# Side-chain swaps in a minibinder against an EVE domain protein

The target is an EVE domain-containing protein from Burkholderiales.

Target sequence: MDVFFYWKDFNEDLKAGRVGSFRSNRDKLAELKDGAPDNIWLFKTPKGHKGRVQLLARLRWTDTPVKPVVREPDQSYIFYDPEHASSVRFSDSATEGAIDAASAWVRLHFPTAVRSNFQGENGQQALRGPMIKELERLANSLSTEPFYTPPPKP

Starting binder: HAYAELLRRLRRISPRLARRFQKAMRDSGSSSMASVVRIFAAVLPNFLADQAARDRRNGRGRRRRRRRRRAALRLFAEFQQQHQQQQ

In silico complex, binder last:
């Protein structure tokens, strides 16, 4: 089992070094964690692409994050390992063809989430067997880079 | 041995917690007692925090979750004591 996660602020967070977790005030995130997922598949709607999605990253889920998070009372957190070899970002997923393929896939499997513009719990979905294989095939056509490289040590 | 018995007892308390613990153990690649203690100590608070957030939004099942929380904490304390006795 894997996780679909919609995150519009991805670029801002990555630039700021805010990596390793996502938060939500929805019960859905806790339910997804109970499935002990392998990977989180990260998506957003790029500017000018209303109703479409771009595949951004595949992140290795973890329950044992290296860096502790100060938890807010009503928030659930999902953790990933930003430096894991399996945590990658897709460097060429912003092409029209790549967006077409990702958008077709999400419309096929999550039409309600598309109609809602991924609001609320519609931005968080469980991925199982055939959906993961399809997404892996889509991802195999893309170039990857390590998701996060920490700054050089002082 | 001790890891397999811990996992068996944990499954009776909470299948969801047991699944997350087992996943974290598989990901670590280690079955040493130190790894078991370290990983259980990391997973349990994360799981309980998720349950507490769920309780604040939805009170249904709260008594059952509290019983399971207490059982899991007792099991962890027992296991941690056994580990210290073997050192």

Nothing here is measured in an assay; all structures and effects on binding are a model's predictions.

## D50K and R56K

With D50K and R56K in binder helix 3, predicted affinity falls sharply against the template, the best design so far and at this point the starting one. There, D50 forms a salt bridge with target K33 and rests against target A30, while R56 pairs with target D74. The model cannot place the variant reliably. Lysine at 56 keeps the charge, so the likelier culprit is D50K, which would set a positive charge against K33.

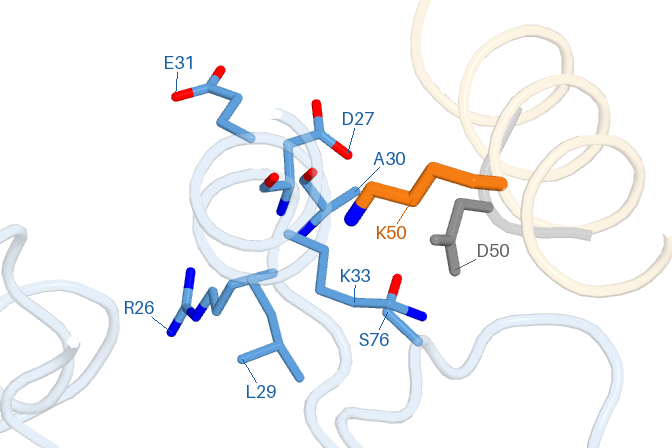
D50K laid onto the template's pose near target A30 and K33, with the old side chain gray, the new one orange and target residues blue. Each close-up shows one of several predicted models, with close polar atoms joined by dashes; the description keeps to bonds found in a majority of the models.

## A24S and A53L

Predicted affinity increases with A24S in helix 2 and A53L in helix 3. A53 only grazes target Q75 and S76, whereas leucine reaches far enough to pack against target D74 and S76. S24 stays peripheral, brushing target D63 and T64. Binder D50 and R57 give up some packing, but the leucine plausibly more than compensates, although the swaps are not tested apart. This variant becomes the template.

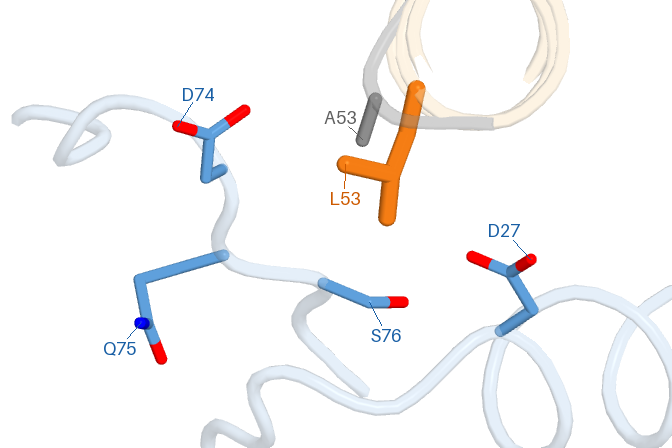
A53L beside target D74, Q75 and S76.

## R20H and D27N

Swapping in R20H and D27N, both in helix 2, makes the binder far less likely to bind, by the model. R20 lies against target K33 despite their like charges, and bridges to target D34 and D63. Binder D27, paired with target R60 in the starting design, only skims target W61 in this template. The variant has no dependable pose, probably because a shorter, mostly neutral histidine cannot replace the arginine's salt bridges.

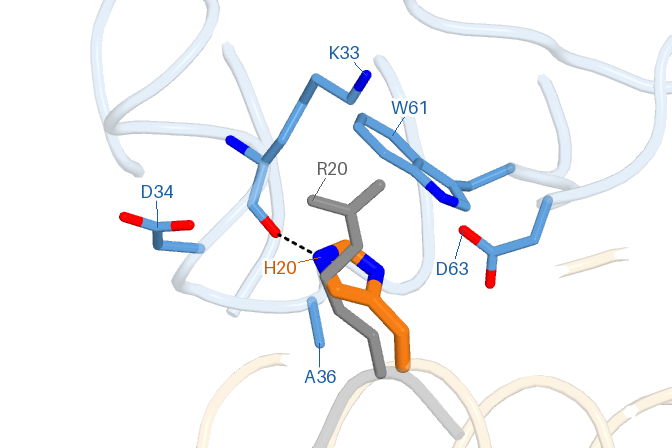
R20H among target K33, D34 and D63.

## D50N and R54W

The helix 3 pair D50N and R54W is predicted to be very damaging. In the template, D50 and R54 meet adjacent target residues, K33 and D34, each with the opposite charge. Asparagine removes one charge, and tryptophan replaces the other with a bulky ring. No convincing complex emerges, which suggests that this charge pairing matters without showing which half matters more.

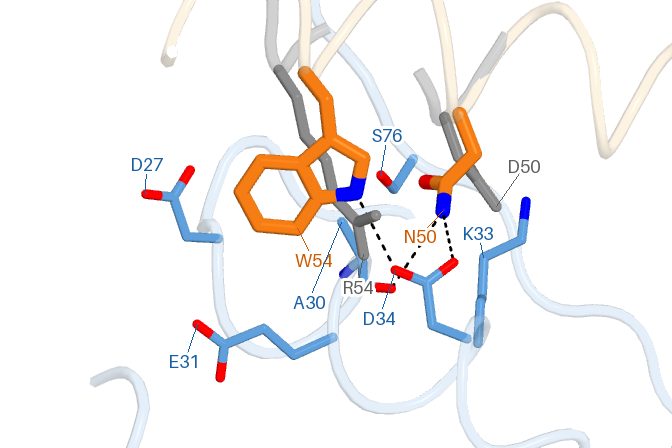
D50N and R54W with target A30, K33 and D34.

## I39L and R54Q

Predicted affinity decreases when helix 3 takes I39L and R54Q. Either side chain at 39 just brushes target T64. The visible change is at 54, where arginine's salt bridge to target D34 disappears and the neutral glutamine finds no lasting partner. That loss is the likelier cause, and the template stands.

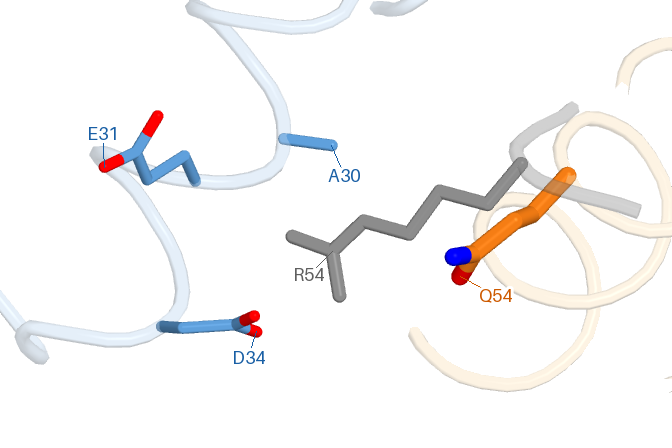
R54Q near target A30, E31 and D34.

## L53V and Q80E

L53V in helix 3, together with Q80E in helix 4, is predicted to be tolerated, with little change either way. The shorter valine trades leucine's packing on target D74 and S76 for glancing contact with target D27, Q75 and S76. Position 80 stays off the interface. The contacts don't explain why the lost packing costs so little, a caution against crediting leucine alone for the earlier gain. Neither swap is kept.

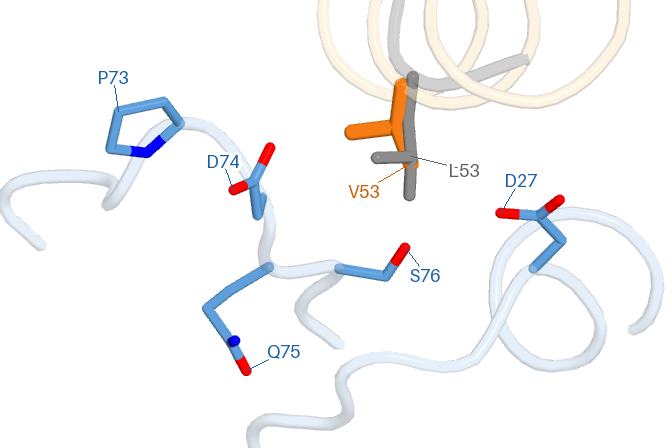
L53V beside target D27, D74, Q75 and S76.

## R20Y and A42R

Combining R20Y in helix 2 with A42R in helix 3 makes predicted affinity fall steeply. Tyrosine has no charge to offer target D34 and D63, the partners of R20. At 42, a long arginine replaces a methyl group that sits against target T64, and may crowd it. With no trustworthy pose to inspect, either swap could be responsible.

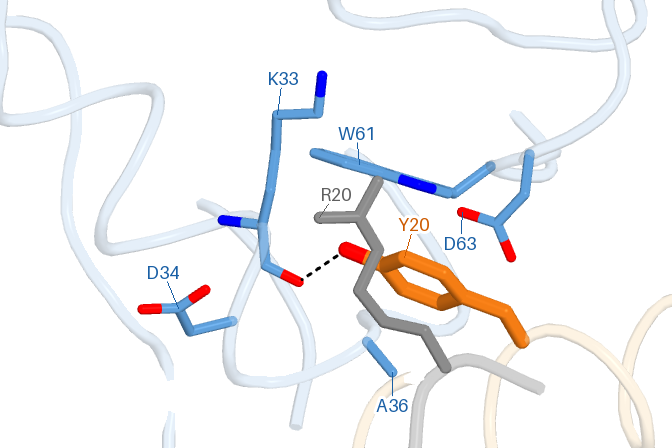
R20Y among target K33, D34 and D63.

## I39P and L53Y

The variant carrying I39P and L53Y is much less likely to bind, by the model. I39 hardly contacts target T64, but proline lacks a backbone amide hydrogen and could distort helix 3, which carries much of the interface. Further along that helix, tyrosine may be too large for leucine's spot against target D74 and S76. Both explanations are inferences, since the variant's placement is uncertain.

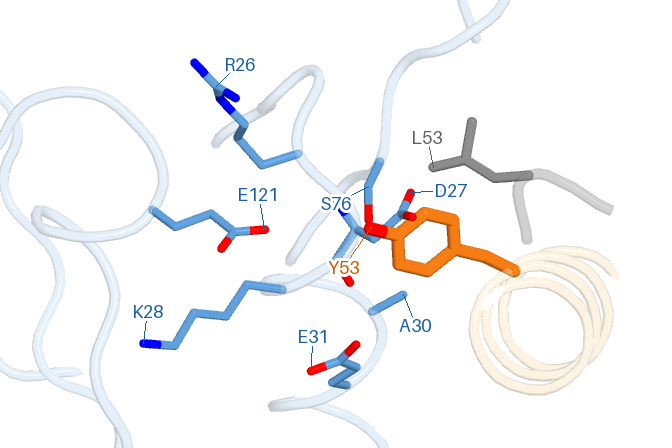
L53Y laid onto the template's pose, near target D27, A30 and S76.

## N46T and L53A

Predicted affinity falls with N46T and L53A in helix 3. N46 hydrogen-bonds to target R71 and the backbone of target D63; the shorter threonine makes neither bond and keeps only the packing on target F79. Alanine at 53 again merely grazes target Q75 and S76. Elsewhere, binder V43 loses its packing on target D63, while binder R20 and R57 gain some. Since valine at 53 is tolerated with similarly light contact, the missing hydrogen bonds look like the larger cost.

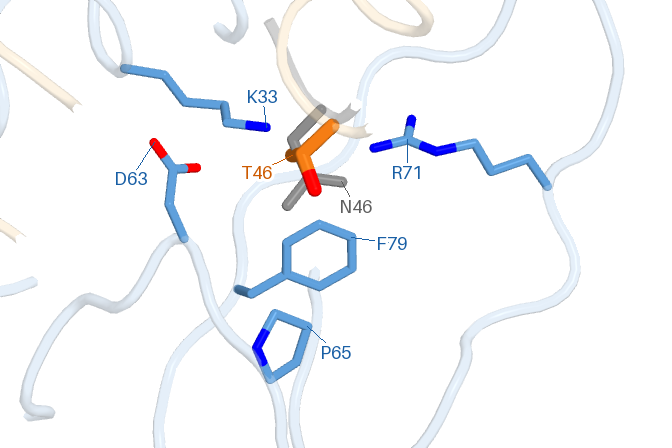
N46T with target D63, R71 and F79.

## V43R and R57N

Together, V43R and R57N in helix 3 are predicted to be severely damaging. R57 makes a salt bridge with target D27 and hydrogen-bonds to the backbone of target N25 and D74, a network for which asparagine lacks the charge and probably the reach. V43 sits against target D63, where an arginine might suit the charge yet not fit. The model settles on no clear binding mode, so the blame cannot be divided.

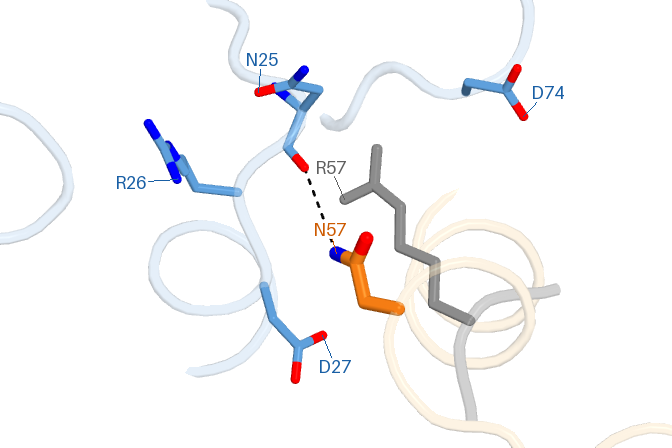
R57N with target N25, D27 and D74.

## A42V and R56K

Predicted affinity is essentially unchanged by A42V and R56K in helix 3. Valine rests on target T64 just as alanine does. Lysine preserves the salt bridge with target D74 and also packs against it, while binder N46 loses its packing on target F79. This tolerance of R56K strengthens the case against D50K in the first variant. The template stays as it is.

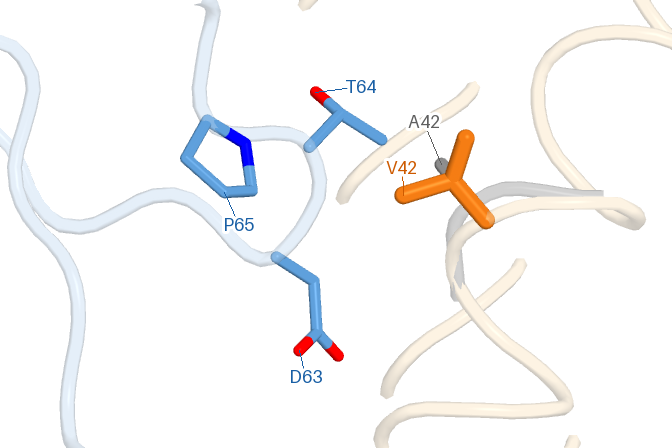
A42V beside target D63, T64 and P65.

## A42I and V43E

With the neighboring helix 3 swaps A42I and V43E, predicted affinity decreases greatly. The template's small nonpolar side chains lie against target T64 and D63, respectively. Glutamate at 43 would bring a negative charge up to D63, and isoleucine may exceed the room at 42. Repulsion is a reasonable guess, but there is no reliable complex to confirm it.

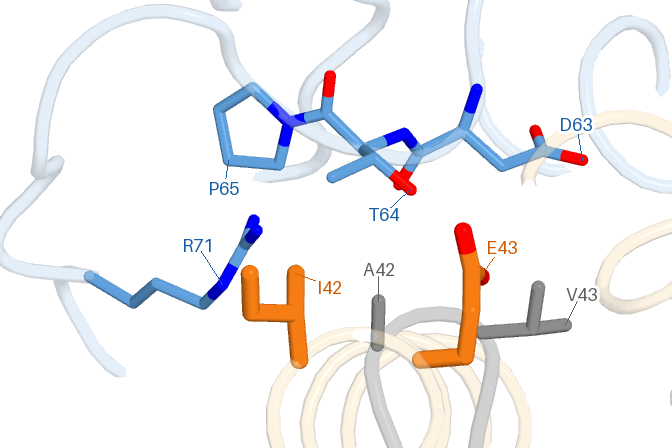
V43E and A42I near target D63 and T64.

## D27Q and H83D

Predicted affinity rises with D27Q in binder helix 2 and H83D in helix 4. Where the aspartate only skims target W61, the longer glutamine hydrogen-bonds to its backbone. Binder K23 also no longer sits close to the like-charged target R60. Position 83 has no persistent target contact before or after, so the glutamine is the more plausible source of the gain, though it is not tested alone. Both swaps enter the template.

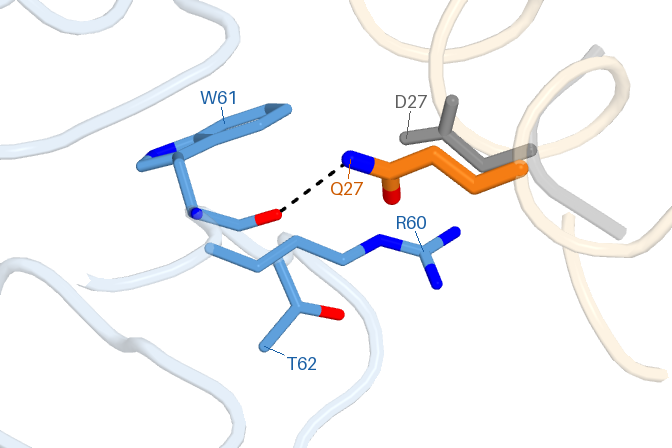
Binder D27Q beside target R60, W61 and T62.

## R8A and N58R

R8A in helix 1 and N58R in the loop after helix 3 leave predicted affinity about where it is. Position 8 does not engage the target with either side chain. R58 gains a salt bridge to target E31, where asparagine has no stable contact. An ion pair at the interface's edge may gain little over contact with water, or R8A may offset it. Neither swap is carried forward.

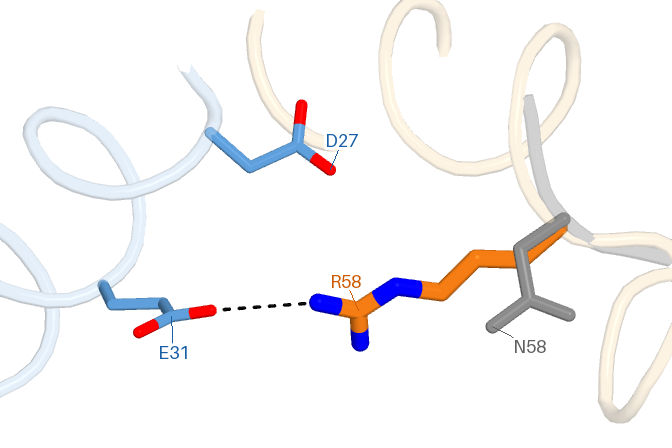
N58R near target D27 and E31.

## R20T and V43L

By the model, R20T in helix 2 with V43L in helix 3 leaves the binder far less likely to bind. Threonine cannot reproduce R20's salt bridge to target D63 and is probably too short to lie along target K33. Leucine adds bulk where V43 already meets D63. The variant cannot be placed with confidence, like every other that alters R20 or V43, although each includes a second swap.

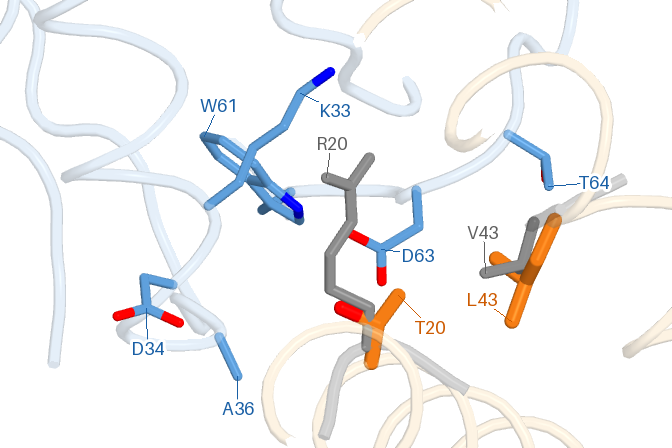
R20T and V43L with target K33, D34 and D63.

## The design with A24S, D27Q, A53L and H83D

The best design overall carries A24S, D27Q, A53L and H83D. Its predicted affinity is higher than the starting binder's, and its interface is modelled with confidence.

Final binder: HAYAELLRRLRRISPRLARRFQKSMRQSGSSSMASVVRIFAAVLPNFLADQALRDRRNGRGRRRRRRRRRAALRLFAEFQQQDQQQQ

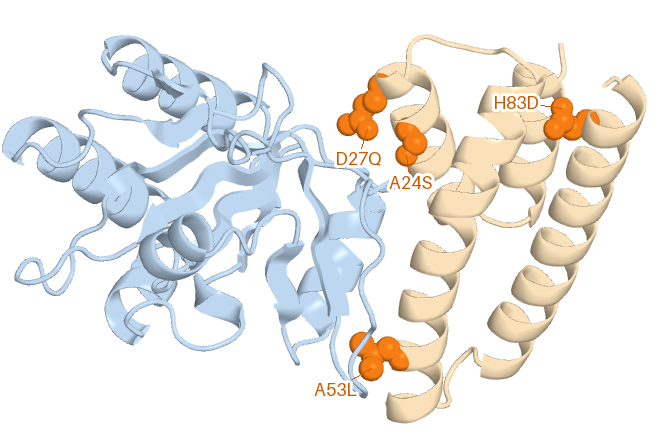
The whole final complex, with the target pale blue, the binder pale orange and side chains that differ from the start as orange spheres.

## What this target wants from a binder

The predictions favor a largely positive binder face matched to the target's aspartates: R16 and R54 to target D34, R20 to D63, K23 to D38, R57 to D27, and arginine or lysine at 56 to D74. The exception is binder position 50, where an acid facing target K33 is favored.

They also favor side chains that reach the target's backbone: binder R19 to D34, K23 to A36, Q27 to W61, N46 to D63, and R57 to N25 and D74. Modest nonpolar residues complete the binder's surface, with alanine or valine at 42, valine at 43, alanine at 49, and leucine or valine at 53.

Although every swap is tested in a pair, the predictions argue against replacing binder R20, N46, R54 or R57, neutralizing or reversing D50, placing large or charged residues at 42 and 43, and introducing proline at 39 or an aromatic ring at 53. An extra salt bridge at the rim, as at 58, need not raise predicted affinity.